# Fitting a minibinder to a bacterial metal-dependent hydrolase

A histidine, lying next to a tryptophan and close to several other histidines, marks this site on a bacterial metal-dependent hydrolase. The binder is a helical protein of 80 residues. All structures and outcomes here are computed predictions, and real binding may differ.

Target sequence: MDKRYPIGNFDYEKDHDLNDTEMYIKQIKELPSKVRVLVSELSEEQLNTPYRENGWSPVQVIHHLGDSHLNSLCRFKLAMTEENPTIRPYNEAAWAVLGDYELMSVEEGLNFLEAVHLKWIAIFKTIKKDDWKRTFQHPESGINYKLINALAMYAWHGNHHLAHIELVR

Starting binder: MSSSRRRSGWSPEDRKAARAFARRFARALEESDSDGRKPLFAEFKRYSKELKEVIVEVFQEEAGDDVDDYHFVLGMAAAQ

In silico complex, binder last:
């Protein structure tokens, strides 16, 4: 098993079906509580142990999920209010070494993730069938992301990092 | 089906070329700005679909878990 991709790769070839939106939304909605339950089972040592050599610890994964999904929340709102807006990519590794990753407690990190997901899910529930085809654009590649594909990617992304935390048990 | 079901069918030459590109891209993520990375995306788009798929697979091996956004961008570009 490749520890970097413990649940395998996201299926980029699949044209994600609008009928699957409720399944993806459910996965995203359930992620923070799954992370909290798993983290409650870890020792302090495990919480600070990388899941692989040169990987992230569970503490870093919790904060990364918050950062990544906050960025995605903004991208969804931009796509709902503008026509194919260009998003700003960010340096995930550089963010993971900022002071908030050390100064915030695990509980504060979990609370932040839960709050991001509450607001994110509220937006998803207002997106109508035709609006799931709306896009945002990555500035460097010029690739347009349909919101349905982004939804599927982030459902996978949450489970991907949940599995990283599982690996330290 | 994940891209992993295709890895045994890829030629050694495709895998070598893919790793060379993946290393260049991973290095550009660390050392270049957005303008420095755009030519690599232009180069990537010109490759065959098969080579793009190998690049996405080996990029996971070269770049690791701290480049989620760019892995997504490459994967989406390969699927188009």
């Amino acid at each position: 098993m490749d520890k970097r991709y413990p649940i395998g790769n996201f299926d980029y070839e699949k044209d994600h079906d609008l009928n699957d939106t409720e399944m993806y939304i459910k996965q995203i909605k359930e992620l923070p509580s799954k992370v909290r339950v798993l983290v409650s089972e870890l020792s302090e040592e495990q919480l600070n142990t990388p899941y692989r050599e040169n990987g992230w610890s569970p503490v870093q994964v919790i904060h990364h999920l918050g950062d990544s999904h906050l960025n995605s929340l903004c991208r969804f709102k931009l796509a709902m209010t503008e026509e194919n807006p260009t998003i700003r990519p960010y340096n995930e590794a550089a963010w993971a070494v900022l002071g908030d990753y050390e100064l915030m407690s695990v509980e504060e990190g979990l609370n932040f993730l839960e709050a991001v997901h509450l607001k994110w899910i509220a937006i998803f529930k207002t997106i109508k069938k035709d609006d799931w085809k709306r896009t945002f654009q990555h500035p460097e590649s010029g690739i347009n992301y349909k919101l349905i594909n982004a939804l599927a990617m982030y459902a996978w992304h949450g489970n991907h990092h949940l599995a990283h935390i599982e690996l330290v048990r | 089906m994940s891209s992993s079901r295709r890895r045994s069918g890829w030629s050694p030459e495709d895998r070598k070329a893919a790793r060379a590109f993946a290393r260049r891209f991973a290095r550009a993520l660390e050392e270049s700005d957005s303008d420095g990375r755009k030519p690599l995306f232009a180069e990537f788009k010109r490759y065959s679909k098969e080579l793009k798929e190998v690049i996405v697979e080996v990029f996971q091996e070269e770049a690791g878990d701290d480049v989620d956004d760019y892995h997504f961008v490459l994967g989406m570009a390969a699927a188009q």

That histidine is the target's His157, which meets the binder's fifth helix. Each trial adds mutations to the parent, meaning the best binder so far.

## Helix 5 and its neighbours

Binder Met1 has no steady contact, while Phe72 rests against target Met153, Trp156 and His157. Is the M1F/F72Y variant predicted to bind worse?

Yes, worse. Tyr72 keeps those neighbours and both new rings reach target Tyr12, but binder Asp68 loses its hydrogen bond to target His64. The added hydroxyl may disturb the fit near the histidines, though neither mutation is tested alone.

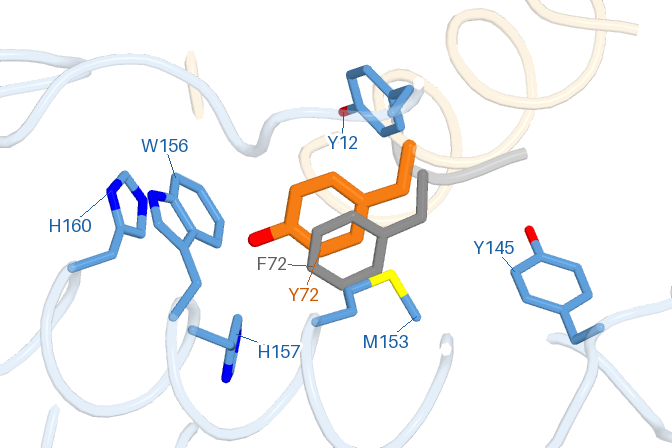
F72Y is shown with the old side chain gray, the new one orange, and target residues including Tyr12, Met153, Trp156 and His157 blue. Dashes in these pictures mark polar contacts in a single prediction; some don't hold up in repeat predictions, and the text doesn't count them.

Binder Phe41 lies against target Glu140 and Ser141, binder Glu57 hydrogen-bonds to target Asn9, and binder Ala78 grazes target Glu13. Is it correct to expect F41M/E57N/A78V to outperform the parent?

No, it is predicted to underperform badly. The binder cannot be placed reliably, so no contacts explain the loss.

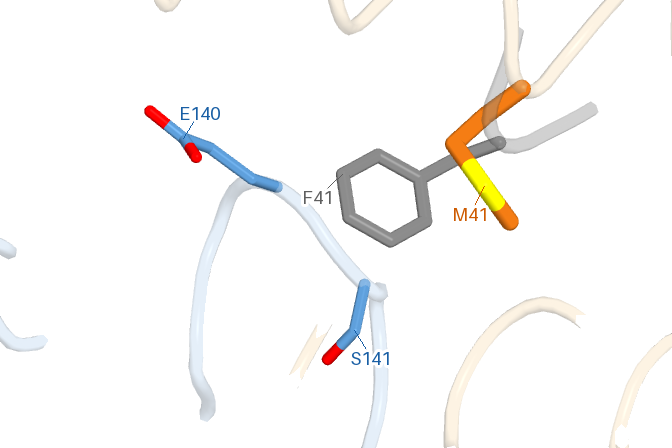
F41M appears beside target Glu140 and Ser141.

Binder Met1 has no regular partner, and Val67, in the loop before helix 5, only brushes target Glu92. Is M1A/V67L an upgrade?

No, more of a predicted sidegrade, and the parent stays. Ala1 remains free and Leu67 brushes the same glutamate, so the extra carbon probably finds little to cover.

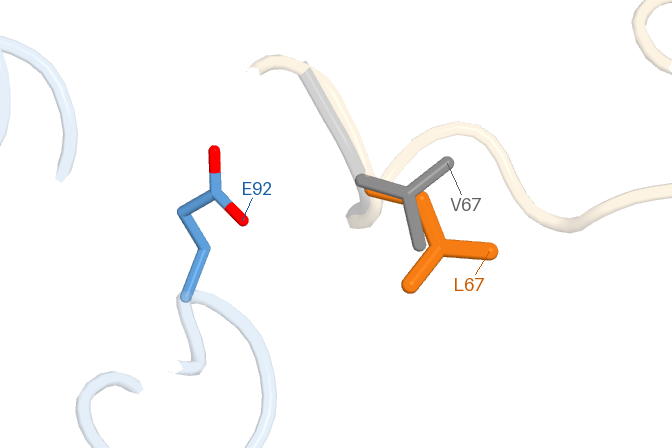
V67L appears beside target Glu92.

Binder Tyr70 lies against target Pro89, His138 and Glu140, hydrogen-bonding to the last. Binder Phe72 covers the patch around target Trp156, and binder Ala79 touches target Tyr12. Is Y70F/F72V/A79M expected to weaken binding?

Yes, the prediction is far worse, with no dependable pose. Losing a hydroxyl at position 70 and a broad ring at 72 may remove two supports at once, and the larger Met79 could also contribute.

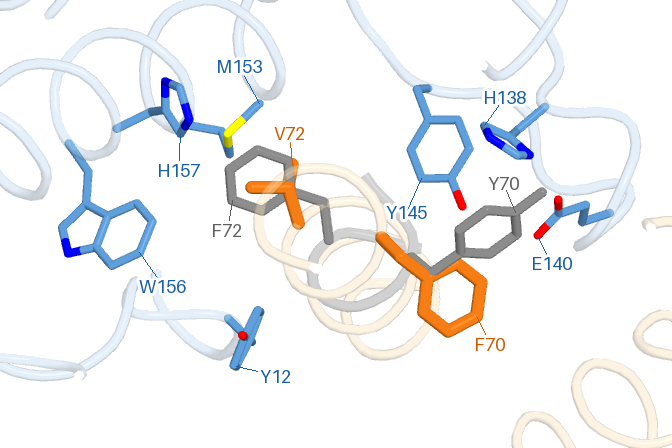
Y70F/F72V is drawn with target His138, Glu140, Met153, Trp156 and His157.

## Around target Arg75 and Glu140

Binder Asp69 forms a salt bridge with target Arg75 and a backbone hydrogen bond with the like-charged target Glu92. Next door, binder Tyr70 bonds to target Glu140. Does D69E/Y70D outperform the parent?

No, it is predicted to underperform. Glu69 keeps its partners and adds target Pro89, whereas Asp70 makes no lasting contact. The likelier problem is position 70, where a short acid replaces a ring beside a target glutamate.

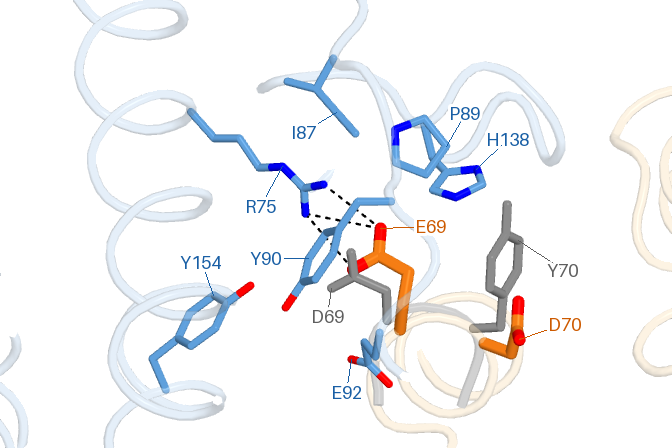
D69E/Y70D is drawn with target Arg75, Pro89, Glu92 and His138.

Binder Arg37 and Asp69 form salt bridges with target Glu140 and Arg75, respectively. Is R37L/D69I an upgrade?

No, a steep predicted downgrade, and the binder's placement becomes uncertain. Hydrocarbon side chains cannot pair with either target charge, which plausibly explains the loss.

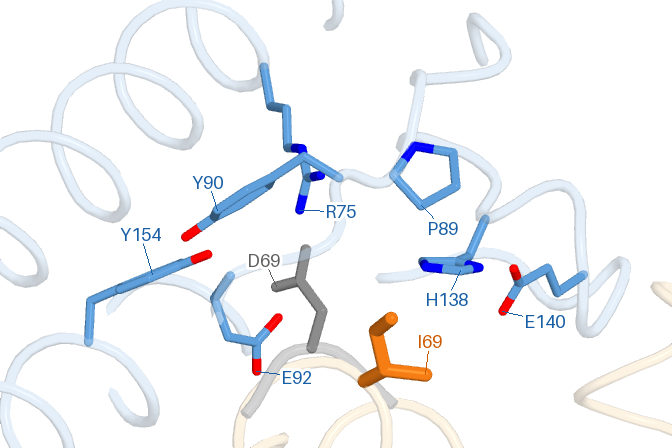
D69I appears among target Arg75, Pro89, Glu92 and His138.

Binder Arg37 and Tyr70 both engage target Glu140. Is the R37V/Y70H variant predicted to bind worse?

Yes, worse, again without a trustworthy pose. Valine has no charge and histidine has less reach than tyrosine, so the glutamate may lose two partners.

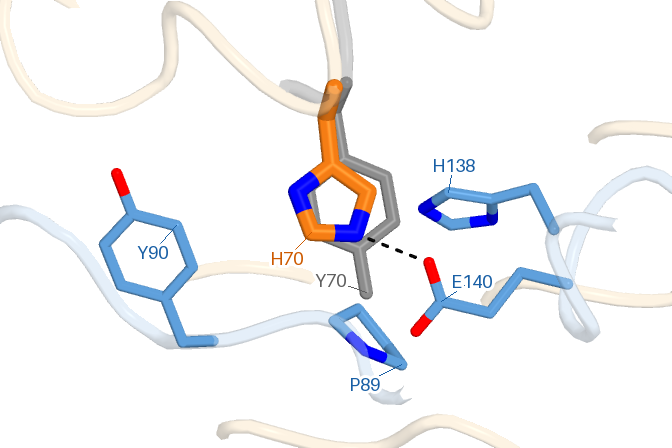
Y70H is shown with target Pro89, Tyr90, His138 and Glu140.

## Along helix 5 and the loop before it

Binder Ser32 has no steady contact, while Met76 spans target Tyr12, Tyr145, Asn149 and Met153. Is it correct to expect S32G/M76A to outperform the parent?

No, predicted performance is on par, and the parent is kept. Ala76 touches only target Tyr145, and the binder shifts. That resettling may offset the lost packing.

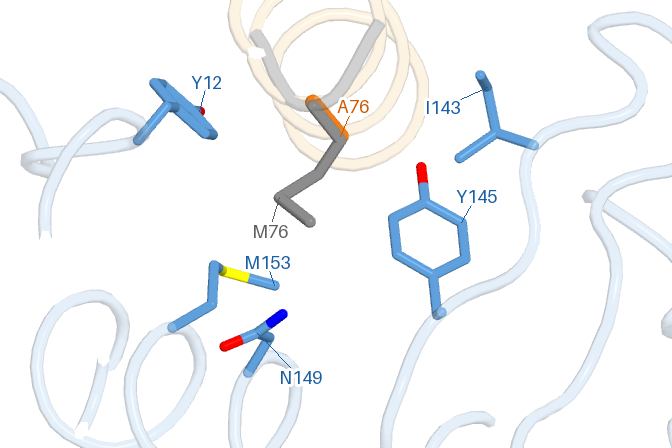
M76A is drawn with target Tyr12, Ile143, Tyr145, Asn149 and Met153.

Binder Gln60 contacts target Arg4, Tyr5 and Asn9, binder Asp66 leans on target Trp56, and binder Asp69 pairs with target Arg75. Is Q60E/D66G/D69E an upgrade?

Yes, a large predicted upgrade, and it becomes the parent. Glu60 keeps only target Tyr5. Gly66 just skims target Trp56, while binder Asp65 now lies against that tryptophan and hydrogen-bonds to its backbone. Glu69 keeps the salt bridge and reaches target Pro89.

Glycine may let this acidic loop settle closer, and glutamate's extra carbon may improve packing, but no single mutation can take the credit. D69E also appears in the losing D69E/Y70D pair, which adds to the suspicion on Y70D.

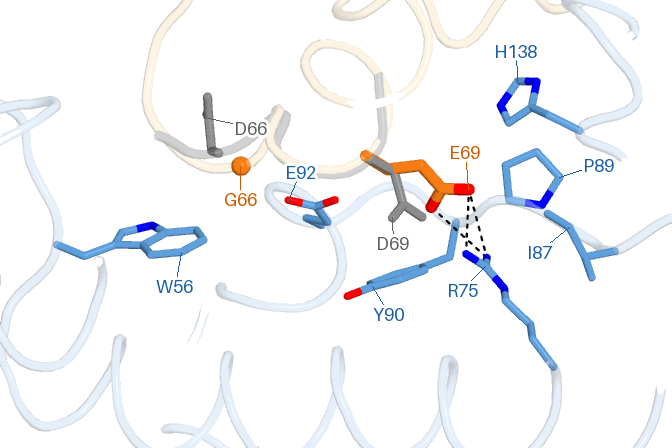
D66G/D69E is shown with target Trp56, Arg75, Pro89 and Glu92.

## The flanks at target Tyr12 and Glu140

Binder Arg5 and Ala78 graze target Asn9 and Glu13, respectively, while binder Tyr70 sits against target Pro89, His138 and Glu140. Is R5M/Y70M/A78K expected to bind worse than the new parent?

Yes, worse. Met5 has no steady partner, Lys78 still only grazes target Glu13, and Met70 hardly reaches target His138 and Glu140. Hydrogen bonds gained elsewhere apparently fail to make up for the tyrosine's ring and hydroxyl.

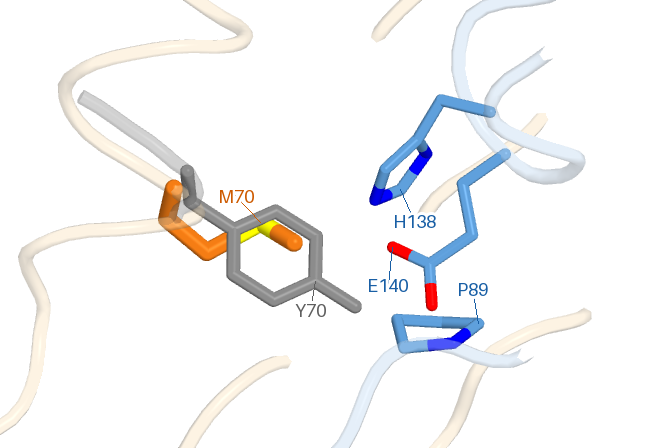
Y70M appears beside target Pro89, His138 and Glu140.

Binder Gly64 and Gly75 lightly touch target Arg52 and Tyr12, respectively. Does G64A/G75F outperform the parent?

No, it is predicted to fall far short. Ala64 adds no contact. Phe75 presses against target Tyr12, but binder Lys49 loses its salt bridge to target Glu13. The ring may wedge this flank apart, or the loop may need glycine's flexibility.

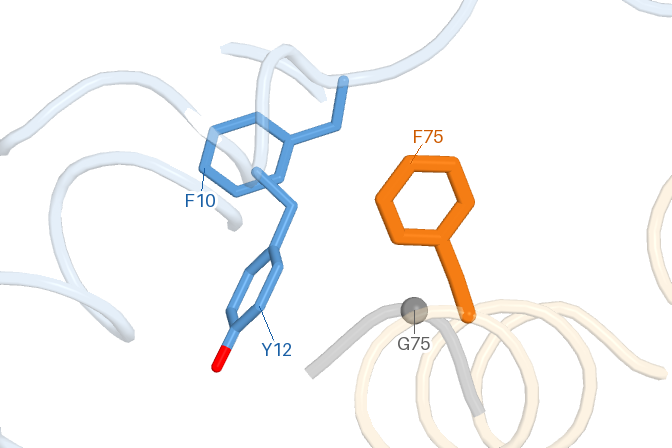
G75F is drawn with target Phe10 and Tyr12.

Binder Ser34 and Tyr70 hydrogen-bond to target Glu140, and binder Arg37 pairs with its charge. Is S34R/R37Q/Y70I an upgrade?

No, a predicted downgrade. Arg34 takes over the salt bridge and touches target Pro89, but also approaches the positive target Arg88. Gln37 merely rests on target Glu140, and Ile70 scarcely meets target His138. Charge repulsion and the missing tyrosine are both plausible causes.

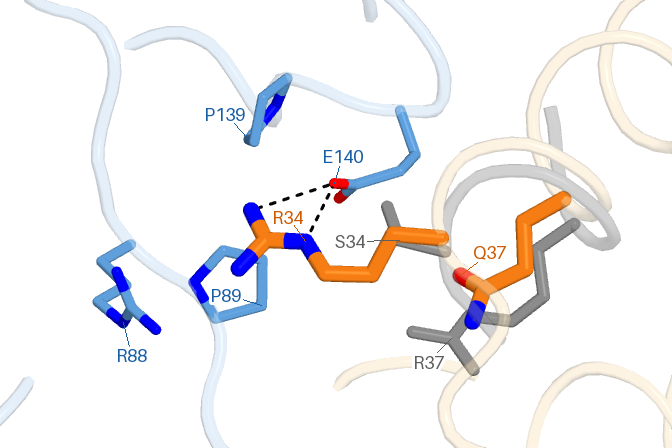
S34R/R37Q is shown with target Arg88, Pro89, Pro139 and Glu140.

## The target's histidines and the binder's periphery

Binder Glu61 lies against target Arg4, and binder Asp68 hydrogen-bonds to target His64, His157 and His161. Is the E61L/D68Q variant predicted to bind worse?

Yes, worse. Leu61 nearly loses the arginine. Gln68 trades those histidine bonds for a bond to target His160 and contact with target Trp156. A short, charged carboxylate probably suits the cluster better than a longer, neutral amide, though E61L may share the blame.

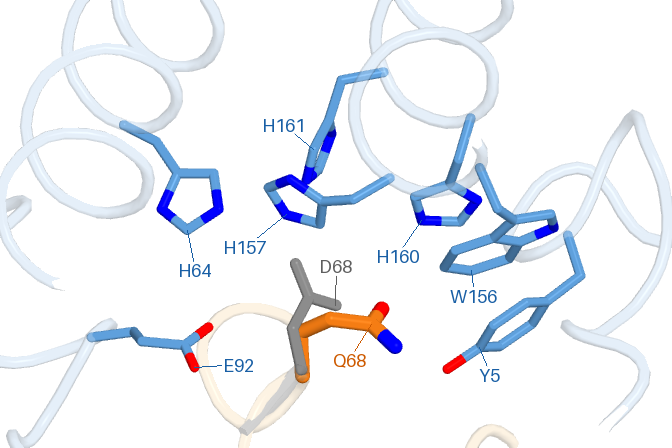
D68Q appears among target His64, Trp156, His157, His160 and His161.

Binder His71 touches and hydrogen-bonds to target Tyr5, while binder Val73 nestles against target His138 and Tyr145. Is it correct to expect H71S/V73E to outperform the parent?

Correct, it is predicted to do better and becomes the parent. Ser71 gives up target Tyr5 and makes a backbone hydrogen bond to target Tyr12. Glu73 lies along target His138, Ser141 and Tyr145 and hydrogen-bonds to each, while binder Glu60 gains a bond to target Asn9. Glutamate seems to satisfy polar groups that valine's side chain can only cover, although the two mutations are not separated.

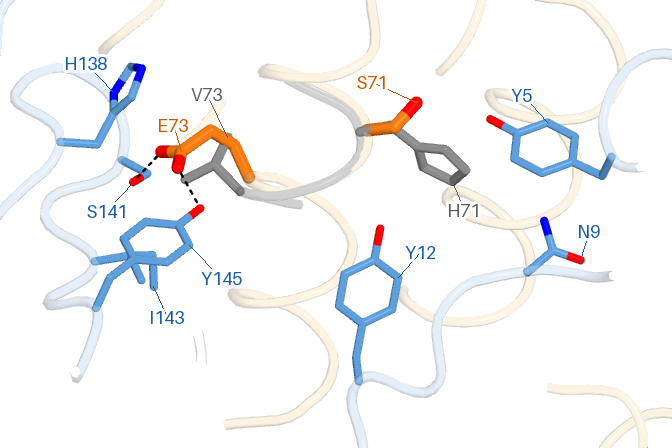
H71S/V73E is drawn with target Tyr5, Tyr12, His138, Ser141 and Tyr145.

Binder Arg7 and Lys16, in helices 1 and 2, have no lasting contact with the target. Is R7I/K16R an upgrade?

No, a sidegrade in the prediction, so the parent stands. Neither new residue engages the target, which probably explains why so little changes.

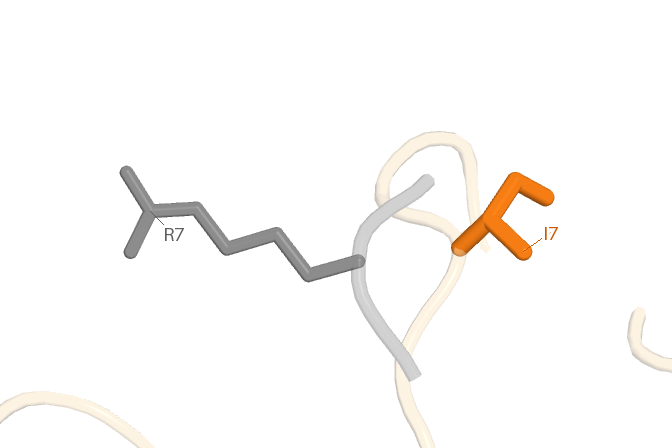
R7I is shown with the old binder laid onto the new pose and no target residue close enough to draw.

## What the target wants from a binder

The best design carries Q60E/D66G/D69E/H71S/V73E. It is predicted to bind far better than the start, and its interface is modelled with confidence.

Final binder: MSSSRRRSGWSPEDRKAARAFARRFARALEESDSDGRKPLFAEFKRYSKELKEVIVEVFEEEAGDGVDEYSFELGMAAAQ

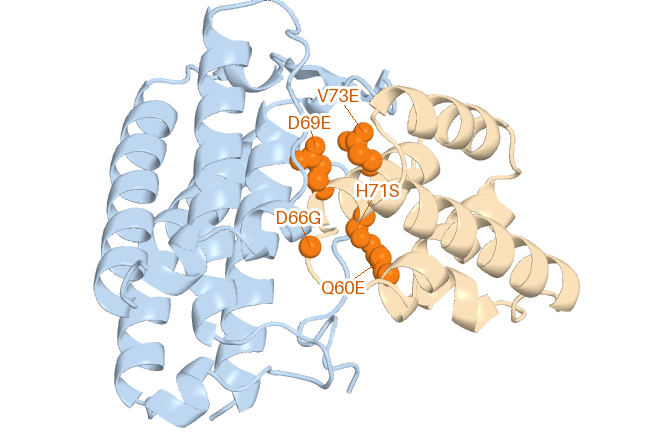
The final complex shows the target in pale blue, the binder in pale orange, and side chains that differ from the start as orange spheres.

The predictions favor a binder whose fifth helix combines acids with aromatic rings. Aspartate at 68 faces the target's histidine cluster, glutamate at 69 pairs with target Arg75, and glutamate at 73 meets target His138, Ser141 and Tyr145. Phenylalanine at 72 covers target Met153, Trp156 and His157. Tyrosine at 70 joins binder Ser34 and Arg37 around target Glu140. In the preceding loop, the favored arrangement has glycine at 66, with binder Asp65 holding target Arg52 and Trp56.

The predictions disfavor replacing binder Tyr70, putting hydrocarbons in place of the salt-bridging residues at 37 and 69, and enlarging the glycines at 64 and 75 together. Binder positions 7, 16, 32, 67 and even 76 appear to tolerate the changes tried. Every trial combines mutations, so each preference at a single position remains an inference.